Mutational analysis of a minibinder against a NadR/Ttd14 AAA domain-containing protein

The target was a NadR/Ttd14 AAA domain-containing protein from Cytophagales.

Target sequence: MPLYIISGGPGAGKTTLLGALRAAGFAGADEVSRQLIQEQVALGSSRVPWRDLAGFAELALARMVADYEAAVQRGGVTFFDRGLPDIVAYLEVAGLPVPAACYAAVDAHPYQPLVFLAPPWAEIYVNDAERWQTFAEATALHGVLRRIYQRLGFAVLELPKTPVAARVAFVRAAAGL

Starting binder sequence: QKEFDDDKDLRKFLKKFLKRFFKHYGGDDFYEVFDIFKLIMLFFFPPDEIDFIKKEFRKNKKTKKKRKKKR

Folding the sequences together gives this model.
């Protein structure tokens, strides 16, 4: 199945790239976390990353599995703005155990083994001491994402720091589209 | 503009949470807890929201610093 993950941290241009891939005729699956957070806040639920990351991860897992299965049923090429491996990543970064069910879900829902990783851009981080620290942290997170995806069996392709049209061309060439 | 209304509600909630969070973790645990929370923020928030969250943490850190931590 031609199901591809685009991952990355903040300031990396994933949303713009996904929009451009949709404009080129490919299906897209939006990142689930923002919507889940908004839903839990509206419900007054404690299942948000800053209060119950493990409980939030269960919601994210269920939603990402549903999105994966819908893409299989729909057919064709789909680009996911993050995927099940990203749940492994943020649980590990938080120092929490990754449940066996989470690894089982990754194994049961194989994406294409080629992941597109969007690096942070220095230009997005305004120059003062705190914002340069945030860029350094985003750069470190990028390295963590690369290592986790590699450990899970993905070939990691770093997206070029170019305008979105060139990023689309890079993705299409790498995926043979 | 529906997304901007949702973002305003989210920021209000985070502000209240961060005040209680910092009240709980103000002592020697602060930097370790803050580092973990900072990494979580990077997964879930765009840079301008991260800036807002860090600013709120600085406010709560200053409030916590006024309390007796050496006694």
């Amino acid at each position: 199945m031609p199901l591809y993950i685009i991952s990355g941290g903040p300031g990396a241009g994933k949303t713009t790239l996904l929009g451009a891939l949709r404009a080129a005729g490919f299906a897209g699956a939006d990142e689930v976390s923002r919507q889940l957070i908004q839903e839990q806040v509206a419900l007054g639920s404690s299942r948000v990353p800053w209060r119950d990351l493990a409980g939030f991860a269960e919601l994210a897992l269920a939603r990402m599995v549903a999105d994966y299965e819908a893409a299989v049923q729909r057919g064709g090429v789909t680009f996911f703005d993050r995927g099940l491996p990203d749940i492994v990543a943020y649980l590990e970064v938080a120092g929490l155990p990754v449940p066996a069910a989470c690894y089982a879900a990754v194994d049961a829902h194989p994406y294409q083994p080629l992941v597109f990783l969007a690096p942070p851009w220095a230009e997005i981080y305004v120059n003062d001491a705190e914002r340069w620290q945030t860029f350094a942290e985003a750069t470190a997170l990028h390295g963590v994402l690369r290592r986790i995806y590699q450990r899970l069996g993905f070939a990691v392709l770093e997206l070029p720091k170019t305008p979105v049209a060139a990023r689309v061309a890079f993705v299409r060439a790498a995926a043979g589209l | 503009q529906k997304e901007f209304d949702d973002d305003k509600d989210l920021r209000k909630f985070l502000k209240k949470f961060l005040k209680r969070f910092f009240k709980h973790y103000g002592g020697d645990d602060f930097y370790e807890v803050f580092d973990i929370f900072k990494l979580i923020m990077l997964f879930f928030f765009p840079p301008d929201e991260i800036d807002f969250i860090k600013k709120e943490f600085r406010k709560n850190k200053k409030t916590k610093k006024k309390r007796k931590k050496k006694r």

All structures and binding effects described here were predicted by computation rather than measured in the laboratory.

1. Versus the parent sequence (the best design so far, here the starting binder), the F44Q variant was predicted to be the weaker binder. Binder F44, in helix 3, had occupied a largely hydrophobic pocket formed by target S33, I37, P49, L53, F56 and Y90. The variant could not be placed reliably on the target, probably because a polar amide was a poor substitute for a ring enclosed by nonpolar groups.

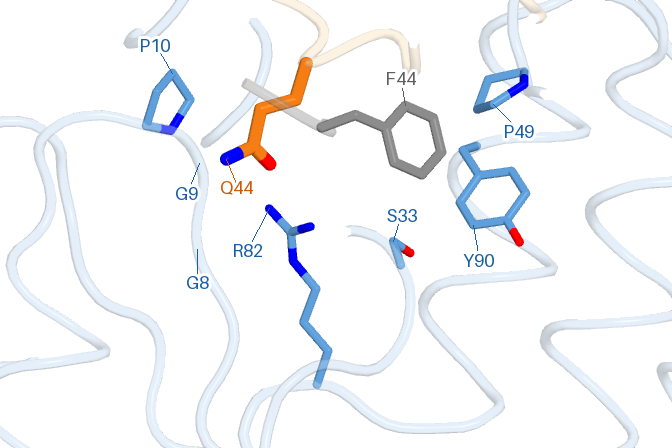
F44Q overlaid on the parent pose near target S33, P49 and Y90, with the old side chain gray, the new one orange and target residues blue. In every panel, a dashed line is a polar contact in that particular model; some don't hold up in repeat predictions, and the text doesn't count them.

2. Of the parent sequence and the L10E/P47W variant, the better predicted binder was the parent. Binder L10 had only grazed target R34 and I37, while P47, in helix 4, had rested against target P10, G11 and Y125. No dependable pose emerged, so the effects of the added charge and the bulky indole could not be separated.

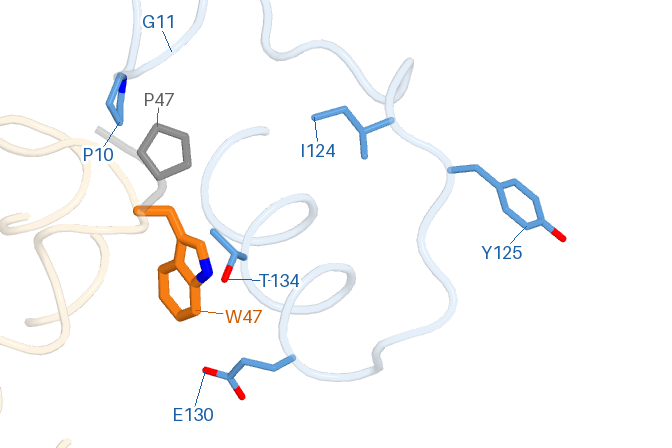
P47W near target P10, G11 and Y125.

3. With L14A and I50L, modelled binding worsened. Binder L14, in helix 2, had lain against target W50, and I50, in helix 4, against target P10 and T134. The variant's placement was uncertain. Alanine may have covered too little of the tryptophan, or the different branching of leucine may have fitted poorly at position 50.

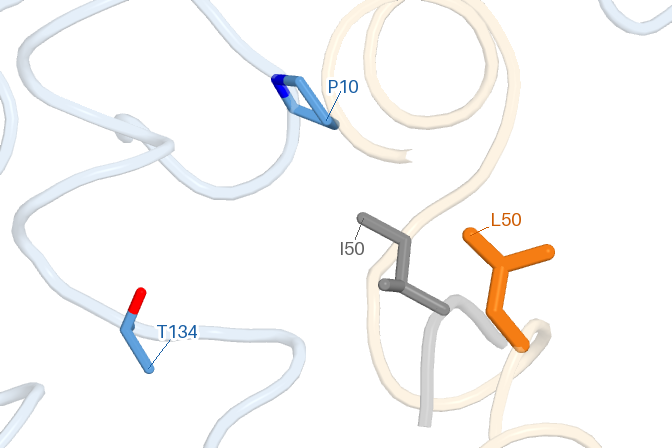
I50L beside target P10 and T134.

4. For F13N, predicted affinity showed a large improvement over the parent sequence. Binder F13, in helix 2, had contacted target V41 and W50; asparagine kept both contacts and added a hydrogen bond to W50. Elsewhere, binder F44 gained a backbone hydrogen bond to target R34, while binder I50 left target P10 and the salt bridges from binder D7 and K54 to target R34 and E137, respectively, were lost. The small amide plausibly suited this site because it added a directional bond without giving up packing. F13N was carried forward.

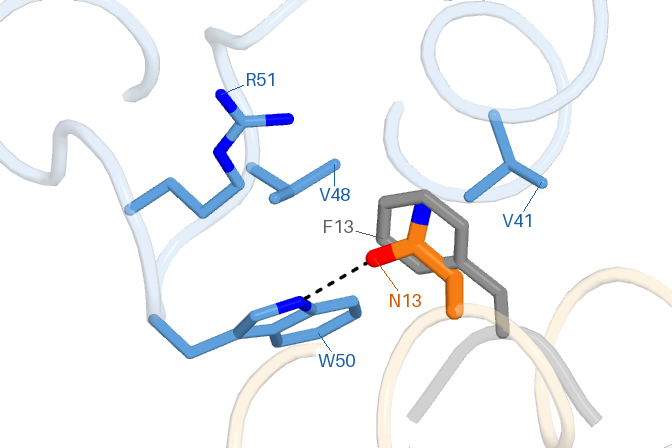
F13N among target V41, V48, W50 and R51.

5. Set against the new parent sequence, the L39P/K69G variant was computed to bind more weakly. Binder L39, in helix 3, had packed against target V93, whereas proline only brushed target L141; position 69 had no lasting contact in either form. The binder shifted, bringing its F17 onto target I37 and its F21 onto target V41 and W50. Binder N13 lost its contact with V41 and its hydrogen bond, and binder L10 left W50. Proline, which lacks a backbone amide hydrogen, may have distorted the helix.

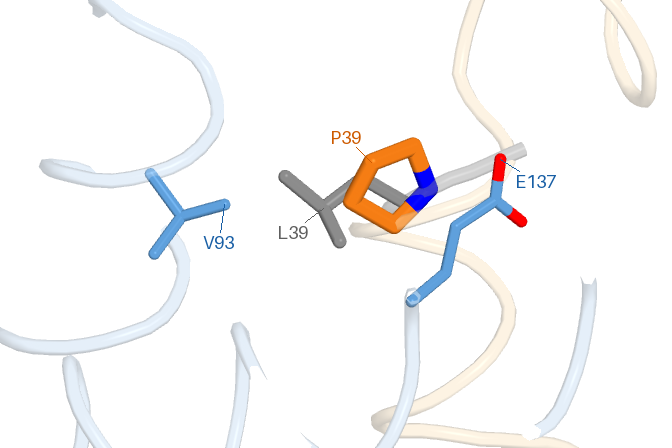
L39P near target V93 and E137.

6. Relative to the parent sequence, the L14F/L39P variant was expected to be the weaker binder. P39 again made only glancing contact with target L141, and binder position 14 moved from target W50 to R34 and Q38. In the shifted pose, binder F17 and F21 met target V41, while L10 and N13 lost the same interactions as in round 5. This recurrence implicated the shared proline, although it was never tested alone.

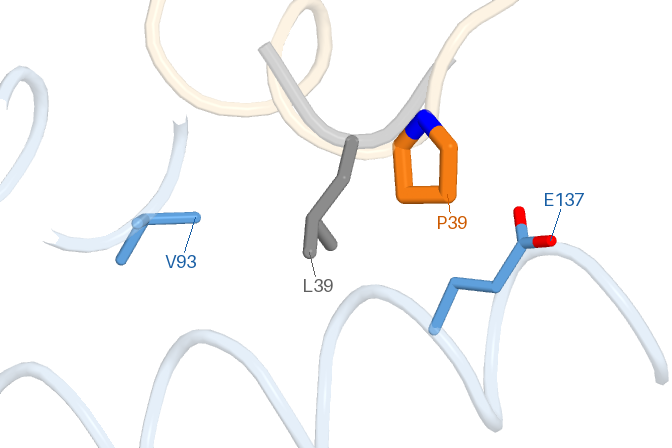
L39P in round 6, with target V93 and E137.

7. Between the parent sequence and the L42I/F44W variant, the prediction favored the parent by a wide margin. Binder L42 had contacted target P10 and E137, and F44 had filled its pocket. The variant yielded no trustworthy pose. Tryptophan may have been too large for the pocket, though β-branched isoleucine could also have disturbed helix 3.

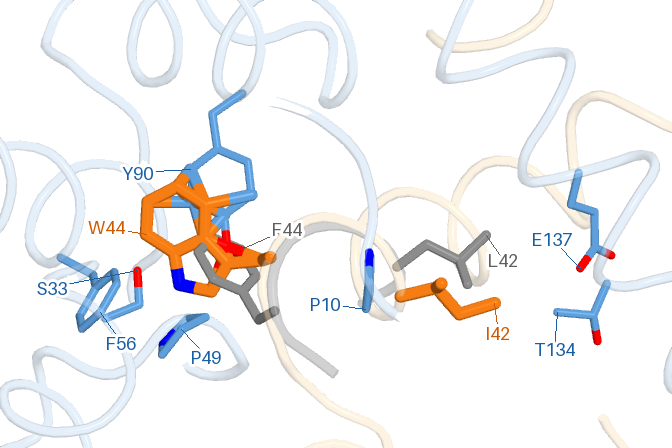
F44W and L42I amid target P10, F56, Y90 and E137.

8. With P47L, predicted binding held about level. Leucine kept the contact with target Y125 but exchanged P10 and G11 for R131. Binder K54 gained salt bridges to target E130 and E137, and binder L10 reached target I37, while F44 lost its backbone hydrogen bond to target R34. Gains and losses apparently balanced, and the parent sequence was retained.

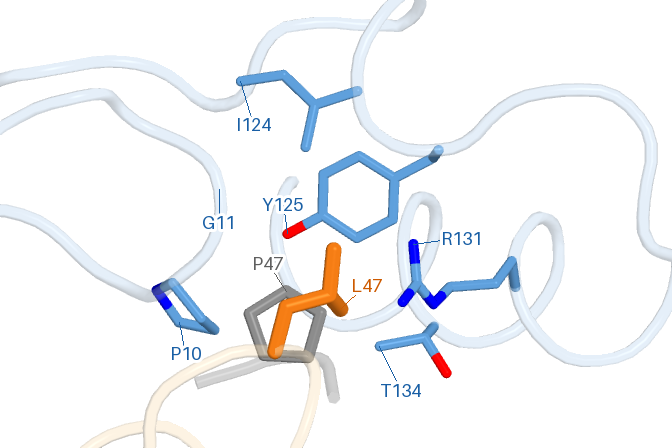
P47L near target P10, G11, Y125 and R131.

9. For K38F combined with P47L, computed affinity improved on the parent sequence. Binder K38, in helix 3, had formed a salt bridge with target E137, which phenylalanine scarcely touched. As before, L47 lay against target Y125 and R131, binder K54 paired with E137, and the F44 backbone bond was lost. Since P47L alone had been neutral, the gain pointed to K38F, at least alongside L47. K54 may have made the original salt bridge dispensable, but the contacts did not explain why phenylalanine helped. Both mutations were carried forward.

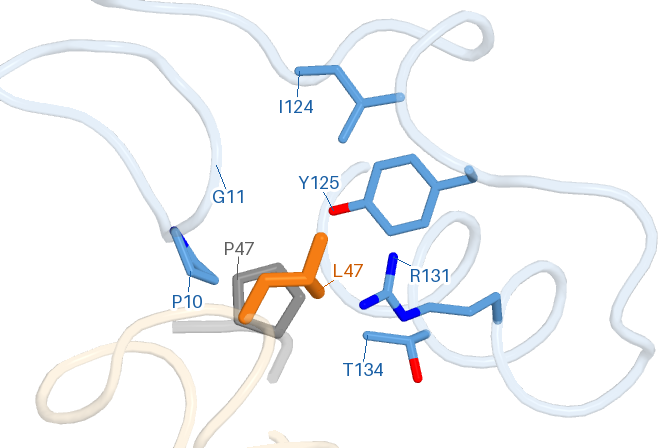
P47L in round 9, with target I124, Y125, R131 and T134.

10. Compared with the updated parent sequence, the P46Y/D51E variant was predicted to bind far more weakly. Binder P46, in the loop between helices 3 and 4, had lightly touched target P10 and R34, and D51 had made both packing contact and a salt bridge with target R131. No reliable complex was obtained. Removing proline may have loosened the turn, or the longer glutamate may have misaligned the charge pair.

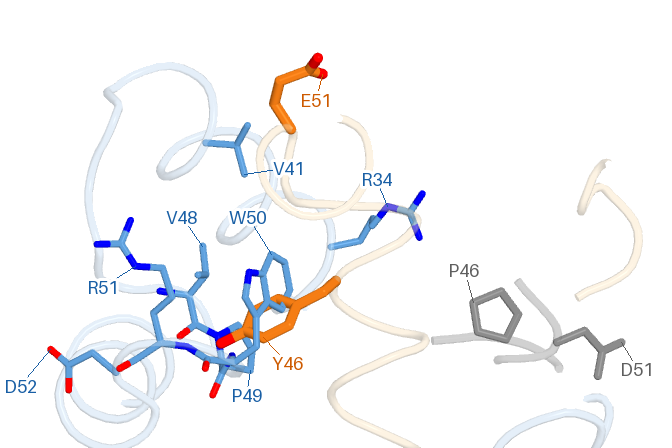
P46Y and D51E overlaid on the parent pose, with target R34, P49 and W50.

11. Versus the parent sequence, the L42K/F44M variant was modelled as much the weaker binder. Binder L42 had sat against target P10 and E137, and F44 against the pocket lined by target L53, F56 and Y90; the new contacts could not be established. Partial burial of a lysine charge and replacement of a flat ring by a flexible chain were both plausible costs.

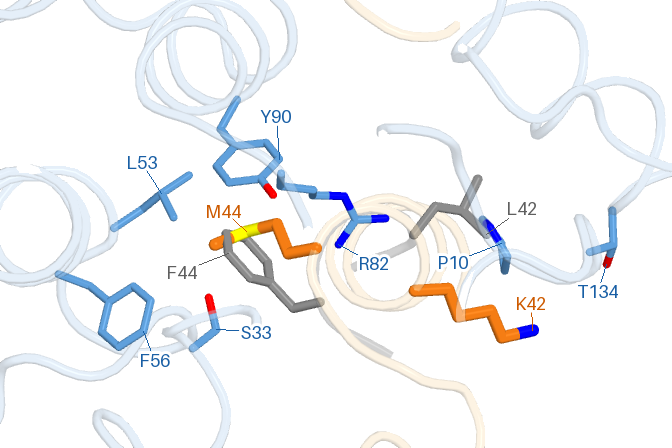
F44M and L42K among target P10, L53, F56 and Y90.

12. Of the parent sequence and the L14F/N60A variant, the parent was the better binder in the prediction. Phenylalanine stayed on target W50, as leucine had, but neighboring binder N13 lost its packing against that residue. Binder position 60, in helix 4, made no steady contact before or after. The larger ring may have displaced N13, although an indirect effect of N60A was not excluded.

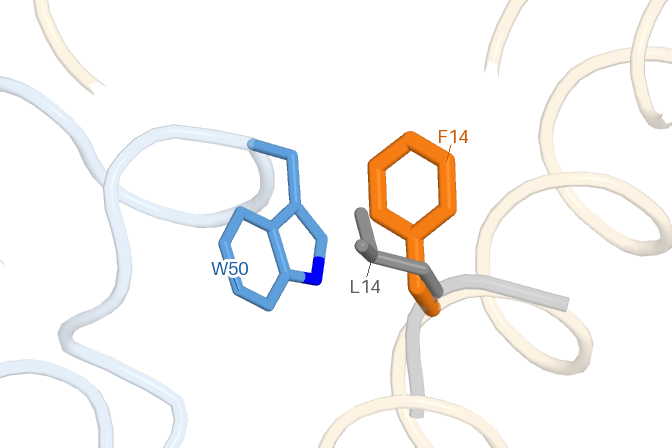
L14F beside target W50.

13. With D7E and F44M, computed binding worsened sharply. Binder D7, in a loop, had hydrogen-bonded to target Q38, and F44 had remained in its hydrophobic pocket. The variant had no well-defined pose. Together with round 11, this suggested that methionine could not replace the aromatic ring, though lengthening the acidic side chain might also have contributed.

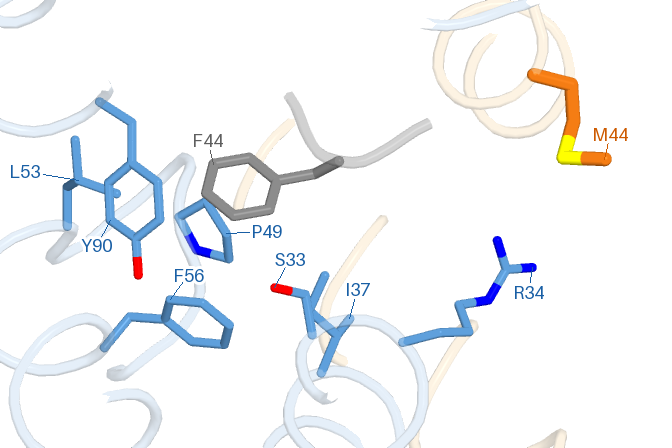
F44M overlaid on the parent pose near target P49, L53, F56 and Y90.

14. For Q1S with Y31K, predicted affinity rose above that of the parent sequence. Neither binder position 1, at the N-terminus, nor position 31, in helix 3, touched the target consistently before or after mutation. Binder E3, however, gained a hydrogen bond to target Q38. The benefit was presumably indirect and could not be assigned to either mutation. Both were carried forward.

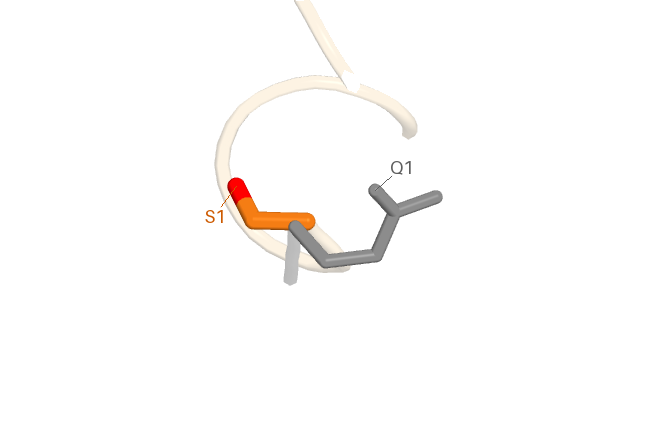
Q1S, with no target residue close enough to be drawn.

15. The K70N variant and the parent sequence were predicted to bind about equally. Binder position 70, near the C-terminus in helix 4, had no persistent target contact as either lysine or asparagine, which probably explained why losing the charge mattered little. The mutation was not kept.

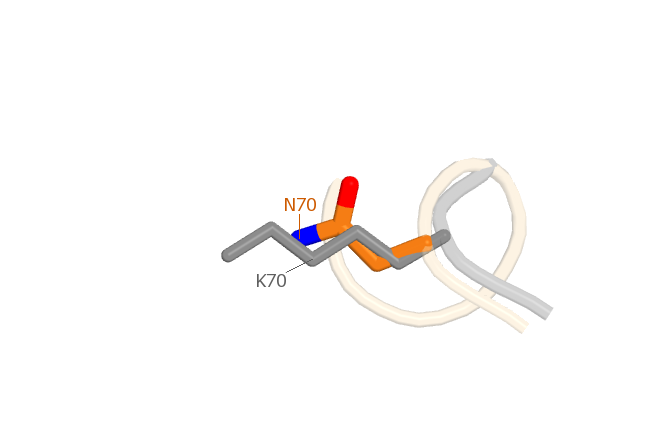
K70N, with no target residue near enough to appear.

The best design was that of round 14, which carried Q1S, F13N, Y31K, K38F and P47L. It had a confidently modelled interface and was predicted to bind far better than the starting binder.

Final binder sequence: SKEFDDDKDLRKNLKKFLKRFFKHYGGDDFKEVFDIFFLIMLFFFPLDEIDFIKKEFRKNKKTKKKRKKKR

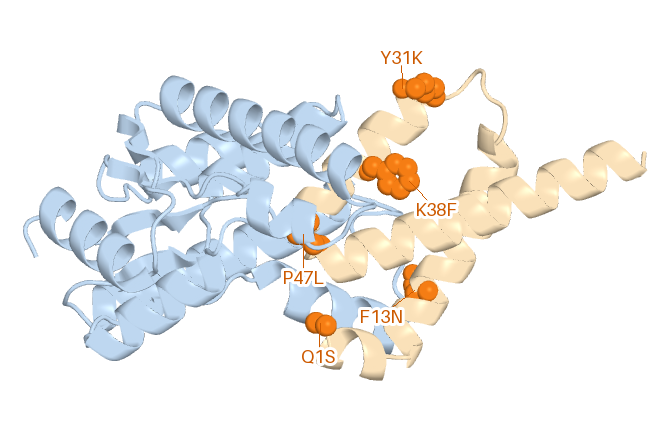
The final complex, with the target pale blue, the binder pale orange and side chains that differ from the start as orange spheres.

Overall, the predictions favored a hydrophobic core on binder helix 3. Every variant lacking F44 fared worse, suggesting that the pocket around target L53, F56 and Y90 preferred phenylalanine, although only glutamine was tested alone. Binder L39, I40, L42 and the never-mutated F43 extended this nonpolar surface. Around target W50, the favored arrangement was a small hydrogen-bonding amide at binder position 13, surrounded by hydrophobic L10, L14, F17, M41 and F45. In helix 4, binder E49, D51 and K54 complemented the charges of target R34, R131 and E137, respectively. Binder position 47 accepted proline or leucine, and with leucine there, phenylalanine was preferred to lysine at 38.

The predictions disfavored replacing F44 and, on evidence from paired mutations only, placing proline at 39, changing the size of L14, substituting L42, or altering P46 and D51 together.